# Notebook: a nanobody against 3-phosphoglycerate kinase

The target was 3-phosphoglycerate kinase from the bacterium Atopomonas; the chain used may be only one domain of it. The enzyme is best known for its ATP-forming step in glycolysis. The binder was a nanobody of 117 residues, and both chains are numbered sequentially as shown. All structures and effects below were computed, not measured: plausible, but untested.

Target sequence: MLKQIVAWGGLCCALPAWAFPIEVTPQFVGAPLQYEAQALARNMAVLHVRNDTSQAQRCSVRLSNGPEGDQWRRVQLAPGEKAAVSASFQREVVRLRIWLNCQPQ

Starting binder sequence: QVQLQESGGGLVEAGGSLRLSCLGSGLFSSLNFMGWFRQAPGKEREFVASIISRSGSTNYADSVKGRFTISRDNAKNTVYLQMSSLKPEDTAVYYCAGFEFGTRAVWGQGTQVTVSS

Predicted structure:
């Protein structure tokens, strides 16, 4: 019982109190990229992006905790390249929204 | 499999310095994100510092900016946290963590840092 609002899928371990939902909304002009987001602390998350396409990609990432201003990150990814984008917030995150926009360059 | 082991914790007077080490085994070089986190008694784990392997970009919690420096030595499979100007509020168990696409976070066992006034 205790314990057990499970933020991470398929695991039975006790959840950290900071395991908040992350909603990623991708928009890809060309072929899609792979991505995954993870909460690392009550006020911090990381987004991983992998360019499995055959073209170099330019991506912009907008991260919103709602009550704080948005944070922006930009990455460029050669074919096969991976990147991580992190953001920390002053407030505890209840829900994090991420917009991931990538286009061939 | 990657396994992480922290070391370098201990007792230090306020104003002092310590360097924490996080030694990785296995496919350490595959971890793109490495970070330090800490948990004080009765508190939730909080972010301290992170480094992105590919870009070398670093990020710090506001409470440690200017006092702590994260670095990575790929030849030694080690991530460091250089702590200076330590305060009693820095007292905590410090954890190293690593992440890679498609995997769960890997955490070390932690090392105790105690700062006396």
């Amino acid at each position: 019982m205790l314990k057990q609002i499970v933020a991470w899928g398929g695991l039975c371990c006790a959840l950290p109190a900071w395991a908040f939902p992350i909603e990623v909304t991708p928009q890809f002009v060309g072929a899609p990229l792979q991505y995954e987001a993870q909460a690392l602390a009550r006020n911090m998350a990381v987004l991983h992006v992998r360019n499995d396409t055959s073209q170099a990609q330019r991506c912009s990432v907008r991260l919103s905790n709602g009550p704080e201003g948005d944070q922006w990150r930009r990455v460029q990814l050669a074919p096969g390249e991976k990147a991580a984008v992190s953001a920390s917030f002053q407030r505890e995150v209840v829900r994090l929204r991420i917009w991931l926009n990538c286009q061939p360059q | 499999q990657v396994q992480l082991q922290e070391s370098g914790g201990g007792l230090v007077e306020a104003g002092g310095s310590l360097r924490l080490s996080c030694l990785g085994s296995g496919l350490f070089s595959s971890l793109n994100f490495m970070g330090w986190f800490r948990q004080a008694p009765g508190k939730e784990r909080e972010f301290v510092a992170s480094i992105i392997s590919r870009s070398g970009s670093t990020n710090y919690a506001d409470s440690v900016k200017g006092r702590f420096t994260i670095s990575r030595d790929n030849a030694k499979n080690t991530v460091y946290l250089q702590m200076s100007s330590l305060k009693p509020e820095d007292t905590a168990v410090y954890y190293c963590a690593g992440f890679e696409f498609g995997t769960r976070a890997v955490w070390g066992q932690g090392t105790q840092v105690t700062v006396s006034s």

The site lay mostly on target strands. Leu40, Ala41, Met44 and Val46 formed a greasy patch, bordered by polar or charged residues such as Gln38, His48, Arg50, Lys82 and Ser86. In the starting binder, Phe33 (CDR1) and Phe99 (CDR3) met the greasy patch, Phe101 (CDR3) lay across target Gln34, Tyr35, Glu36, His48 and Arg50, and Ile52 (CDR2) touched target Ala84. Binder Arg54 and Glu100 formed salt bridges with target Glu81 and Lys82.

## 1. Gly102Asn and Arg104Trp

The Gly102Asn and Arg104Trp double mutation, both in CDR3, compromised predicted affinity for the target. In the template, Gly102 gave a backbone hydrogen bond to target Glu36, while Arg104 had no lasting target contact. The variant yielded no reliable modelled interface, so the loss could not be traced to either replacement. The starting binder remained the template.

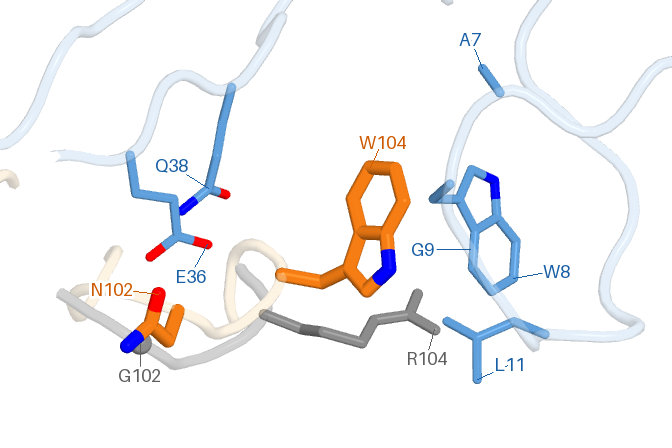
Close-up of Gly102Asn and Arg104Trp laid onto the starting pose, old side chains gray, new ones orange, and target residues Glu36, Gln38 and Trp8 among those in blue. Only one of the repeated predictions is pictured each time, with dashes for its possible hydrogen bonds; the text goes by what most predictions agree on, which may be fewer bonds.

## 2. Ile52Asp and Phe99Thr

Think of Ile52Asp (CDR2) and Phe99Thr (CDR3) together as a large predicted upgrade to binding. Ile52 had rested on target Ala84, which Asp52 only grazed. Phe99 had covered target Leu40; Thr99 instead hydrogen-bonded to target Gln38. Polar side chains may suit this mixed surface, but such modest contact changes did not explain so large a gain. Asp52 and Thr99 entered the template.

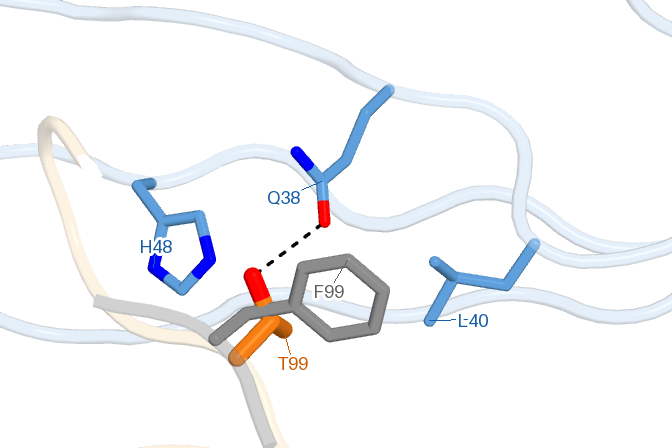
Close-up of Phe99Thr with target residues Gln38, Leu40 and His48.

## 3. Phe101Trp and Ala105Asp

Evaluated Phe101Trp and Ala105Asp, both in CDR3. This binder was predicted to bind more weakly than the template. Trp101 kept all five of Phe101's target neighbours: Gln34, Tyr35, Glu36, His48 and Arg50. Ala105 had made only slight contact with target Gln38 and Leu40, whereas Asp105 pressed against Leu40. A charge beside that greasy leucine was a likely cost, though the larger Trp101 could have contributed. The template was unchanged.

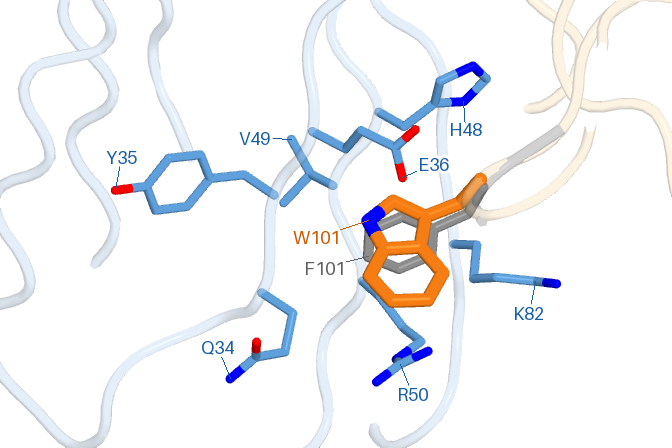
Close-up of Phe101Trp with target residues including Tyr35, Glu36, His48 and Arg50.

## 4. Ser50Tyr and Arg54Phe

When introduced into this binder, Ser50Tyr and Arg54Phe, both in CDR2, impaired predicted binding to the target. Ser50 had only skimmed target Ser86; Tyr50 covered it more fully. Arg54 had held a salt bridge with target Glu81 and a hydrogen bond to the backbone of target Gln76. Phe54 kept contact with Glu81 and Lys82, but its uncharged ring could not replace the salt bridge, a probable part of the loss. Neither replacement was kept.

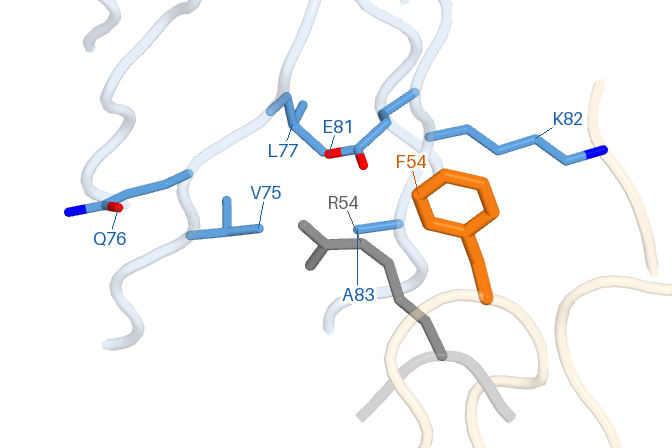
Close-up of Arg54Phe with target residues including Gln76, Glu81 and Lys82.

## 5. Phe33Val and Phe101Ala

The Phe33Val (CDR1) and Phe101Ala (CDR3) double mutation severely compromised predicted affinity for the target. Phe33 had covered target Leu40, Met44, Val46 and Ser86, while Phe101 had spanned target Gln34, Tyr35, Glu36, His48 and Arg50. No trustworthy interface was modelled for the variant. Removing two aromatic rings at once probably cost too much contact surface, but their shares could not be separated. The template stood.

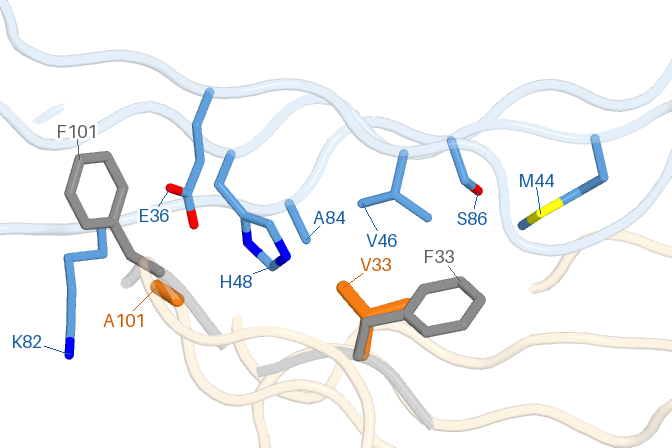
Close-up of Phe33Val and Phe101Ala laid onto the template's pose, with target residues including Glu36, Met44, Val46 and His48.

## 6. Asn32Leu and Arg54Gly

Think of Asn32Leu (CDR1) and Arg54Gly (CDR2) together as a predicted upgrade to binding. Asn32 had touched target Ala83 and Ala84; Leu32 lay against Lys82 and Ala83. Gly54 gave up Arg54's salt bridge with target Glu81 and its bond to the Gln76 backbone. Meanwhile, binder Asp52 gained hydrogen bonds to target Ser86, through both its side chain and its backbone. These may have offset the lost charge pair. Leu32 and Gly54 joined the template.

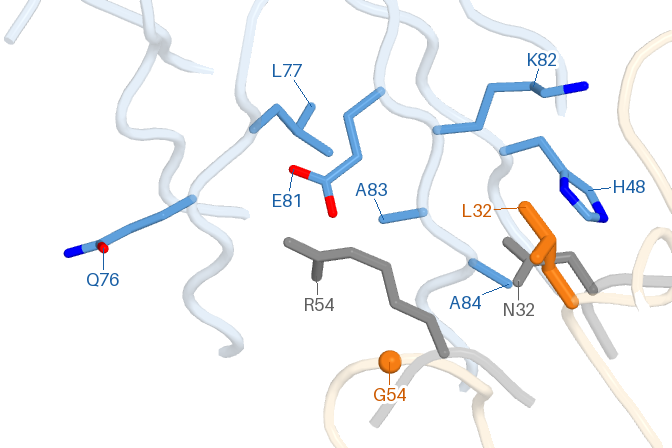
Close-up of Asn32Leu and Arg54Gly with target residues including Gln76, Glu81, Lys82 and Ala83.

## 7. Phe33Trp and Thr99Val

Evaluated Phe33Trp (CDR1) and Thr99Val (CDR3). This binder was predicted to bind far more weakly than the template. Trp33 kept Phe33's contacts with target Leu40, Met44, Val46 and Ser86 and added a hydrogen bond to Ser86. Thr99 had touched target Leu40 and His48 and hydrogen-bonded to His48; Val99 kept only the touch on His48. Valine's side chain cannot hydrogen-bond, which probably hurt. Both replacements were dropped.

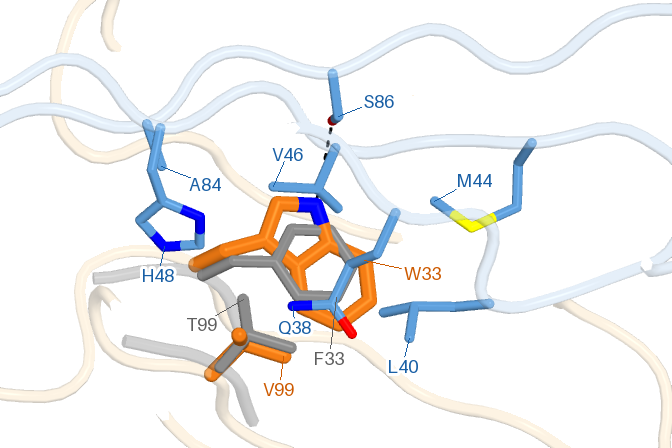
Close-up of Phe33Trp and Thr99Val with target residues including Leu40, Met44, His48 and Ser86.

## 8. Glu100Ala and Ala105Pro

When introduced into this binder, Glu100Ala and Ala105Pro, both in CDR3, improved predicted binding to the target. Glu100 had made only passing contact with target Glu36 and His48, and Ala100 did the same. Pro105 settled against target Gln38 and Leu40, which Ala105 had scarcely reached. The added nonpolar contact may have helped, as may removing a negative charge near Glu36. Ala100 and Pro105 were carried forward.

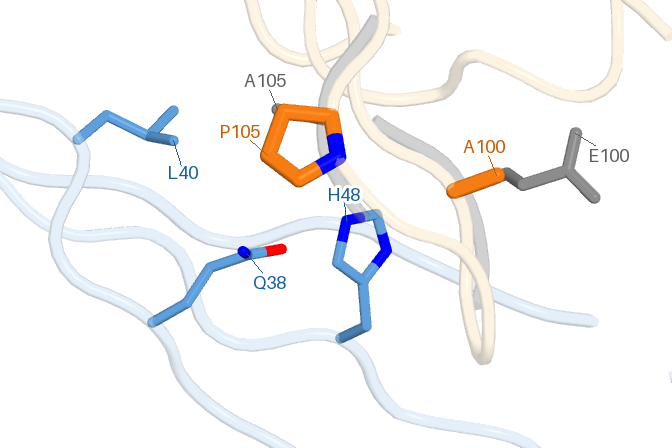
Close-up of Glu100Ala and Ala105Pro with target residues Gln38, Leu40 and His48.

## 9. Asp52Met and Phe101Val

The Asp52Met (CDR2) and Phe101Val (CDR3) double mutation severely compromised predicted affinity for the target. Met52 still touched target Ala84, Val85 and Ser86 but lost Asp52's hydrogen bonds to Ser86. Val101 met only target His48, where Phe101 had also covered Gln34, Tyr35, Glu36, Val49 and Arg50. Binder Asn59 also lost its bonds to target Arg73 and Ser86. The missing polar bonds were a likely cause; the template held.

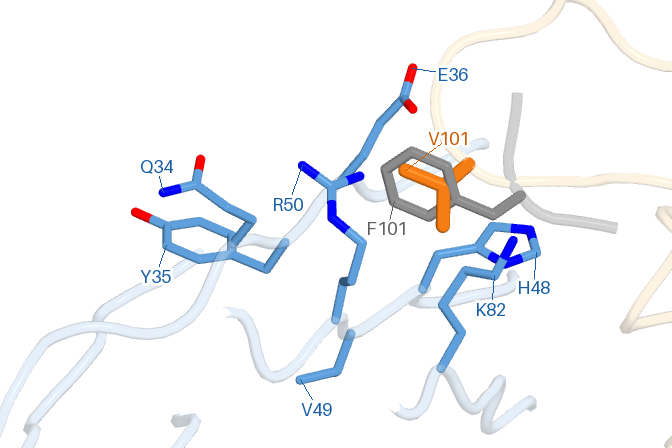
Close-up of Phe101Val with target residues including Tyr35, Glu36, His48 and Arg50.

## 10. Asp52Ile and Thr99Phe

Think of Asp52Ile (CDR2) and Thr99Phe (CDR3) together as a large predicted downgrade to binding. Ile52 touched only target Ala84 and lost both hydrogen bonds to Ser86. Phe99 contacted target Gln38, Val46 and His48, and its backbone bonded to His48. Binder Asn59 again lost its bonds to target Arg73 and Ser86. Greasy contact apparently did not make up for the lost polar bonds. The template stayed.

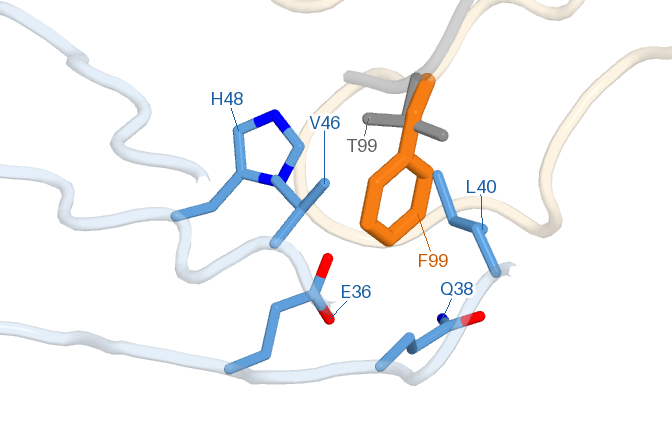
Close-up of Thr99Phe with target residues including Gln38, Leu40, Val46 and His48.

## 11. Phe33Trp and Thr99Asn

Evaluated Phe33Trp (CDR1) and Thr99Asn (CDR3). This binder was predicted to bind about as strongly as the template. Trp33 held target Leu40, Met44 and Val46 and hydrogen-bonded to Ser86. Asn99 hydrogen-bonded to target Gln38 and His48, while binder Pro105 lost its contacts with Gln38 and Leu40. Asn99's polar side chain, able to keep the His48 bond, may have helped offset that loss. With no clear gain, the template was retained.

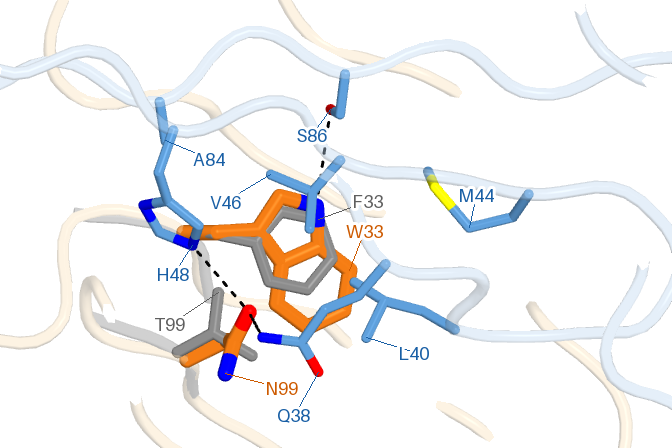
Close-up of Phe33Trp and Thr99Asn with target residues including Gln38, Leu40, His48 and Ser86.

## 12. Leu32Pro and Arg104Leu

When introduced into this binder, Leu32Pro (CDR1) and Arg104Leu (CDR3) impaired predicted binding to the target. Leu32 had rested on target Lys82 and Ala83; Pro32 touched Ala84 instead. Residue 104 had no lasting target contact before or after. Binder Asp52 lost contact with target Val85 and Ser86, and Thr99 lost contact with His48. Pro32's smaller nonpolar surface may have contributed. Both replacements were set aside.

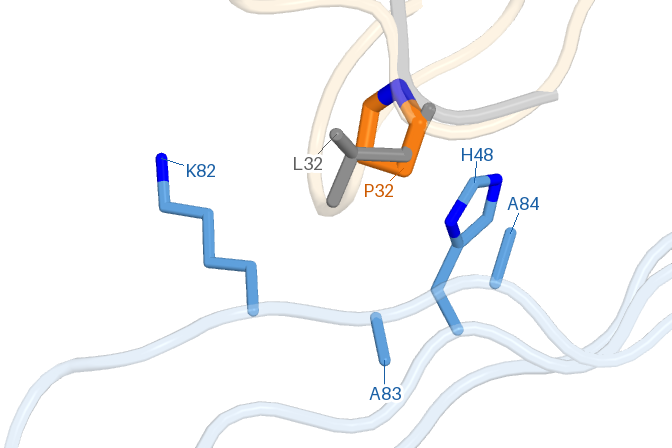
Close-up of Leu32Pro with target residues His48, Lys82, Ala83 and Ala84.

## 13. Phe33His and Thr99Phe

The Phe33His (CDR1) and Thr99Phe (CDR3) double mutation severely compromised predicted affinity for the target. His33 met target Met44, Val46 and Ala84 but lost Leu40 and Ser86. Phe99 touched only Leu40, without Thr99's hydrogen bond to target His48. Binder Pro105 also lost Gln38 and Leu40. A more polar ring at 33 probably suited the greasy patch less well, though Phe99 may share the blame. The template was unchanged.

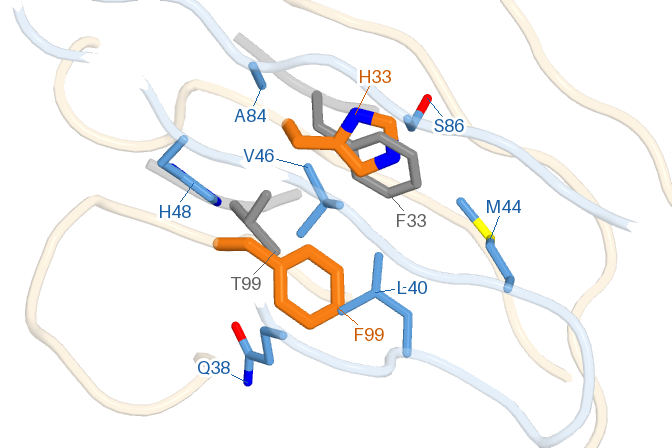
Close-up of Phe33His and Thr99Phe with target residues including Leu40, Met44, Val46 and His48.

## 14. Ser50Thr and Ala100Asp

Think of Ser50Thr (CDR2) and Ala100Asp (CDR3) together as a large predicted downgrade to binding. Thr50 rested on target Met44, which Ser50 had only brushed. Asp100 formed a salt bridge with target Lys82, yet binder Asn59, Asp62 and Thr99 lost contacts with target Ala87, Gln90 and His48 respectively. The new charge pair evidently did not compensate, and the contacts did not show which replacement was responsible. Neither was adopted.

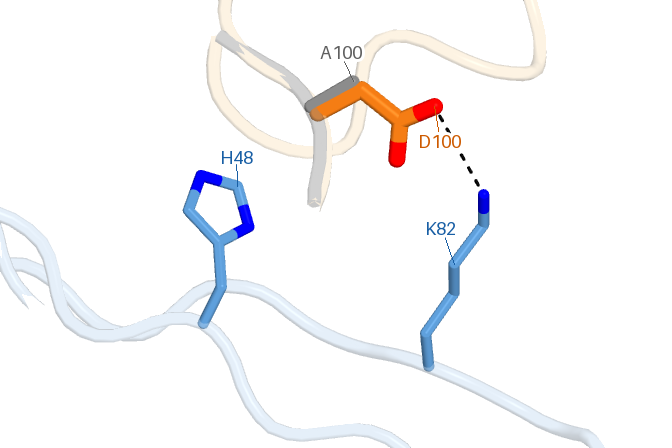
Close-up of Ala100Asp with target residues His48 and Lys82.

## 15. Asp52Ser and Phe101Lys

Evaluated Asp52Ser (CDR2) and Phe101Lys (CDR3). This binder was predicted to bind far more weakly than the template. Ser52 touched only target Ala84 and lost the hydrogen bonds to Ser86. Lys101 still reached target Gln34, Tyr35, Glu36 and His48, but sat close to Arg50. Repulsion between those two positive charges probably added to the loss. The template remained in place.

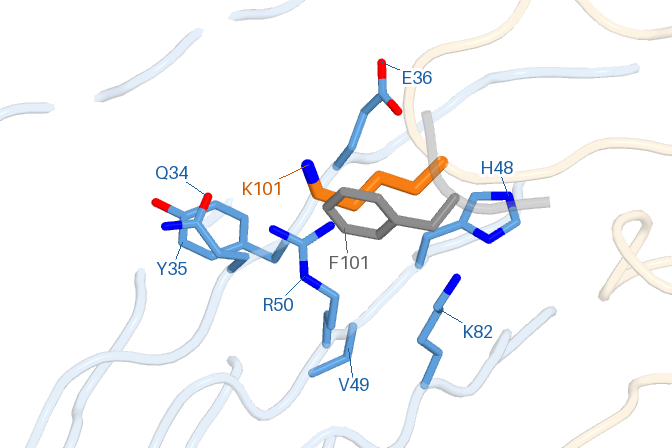
Close-up of Phe101Lys with target residues including Tyr35, Glu36, His48 and Arg50.

## 16. Ser57Asp and Phe101Asn

When introduced into this binder, Ser57Asp (CDR2) and Phe101Asn (CDR3) had almost no effect on predicted binding to the target. Asp57 lay against target Arg73, which Ser57 had only grazed. Asn101 kept only His48 of Phe101's six target neighbours. Opposite charges at Asp57 and Arg73 may have offset that loss, but the contacts did not settle it. The template was not replaced.

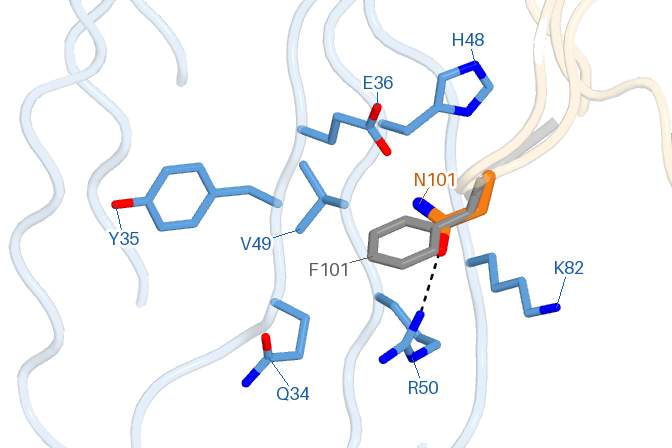
Close-up of Phe101Asn with target residues including Tyr35, Glu36, His48 and Arg50.

## The design that stood at the end

The best design was the variant from entry 8, carrying Asn32Leu, Ile52Asp, Arg54Gly, Phe99Thr, Glu100Ala and Ala105Pro. It was predicted to bind far more strongly than the starting binder.

Final binder sequence: QVQLQESGGGLVEAGGSLRLSCLGSGLFSSLLFMGWFRQAPGKEREFVASIDSGSGSTNYADSVKGRFTISRDNAKNTVYLQMSSLKPEDTAVYYCAGTAFGTRPVWGQGTQVTVSS

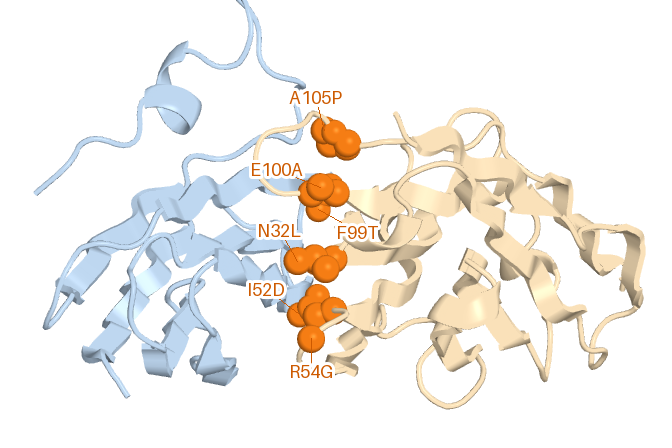
The whole final complex, target pale blue and binder pale orange, with side chains that differ from the start as orange spheres.

## What this target wants from a binder

The predictions favor a large aromatic side chain at binder position 33, over target Leu40, Met44 and Val46. Phe served well, and Trp was tolerated alongside Asn99; Val and His appeared only in much weaker pairs.

At position 52 they favor Asp, bonded to target Ser86. Met, Ile and Ser all lost those bonds and fared far worse, though always with a second replacement. Position 99 favors a small polar side chain that can bond to target His48 or Gln38: Thr, or possibly Asn, rather than Val or Phe.

Phe101 offers broad contact, and Ala, Val and Lys there all came in much weaker pairs. Asn101 held level beside Asp57, however, so the ring may not be essential. Leu32 and Pro105 add nonpolar contact at the edges, where Pro32 and Asp105 accompanied losses.

Charge deserves caution. Giving up the Arg54 salt bridge coincided with a gain, and adding one through Asp100 coincided with a large loss. The predictions favor well-placed polar bonds around a greasy centre over extra charge pairs at the rim.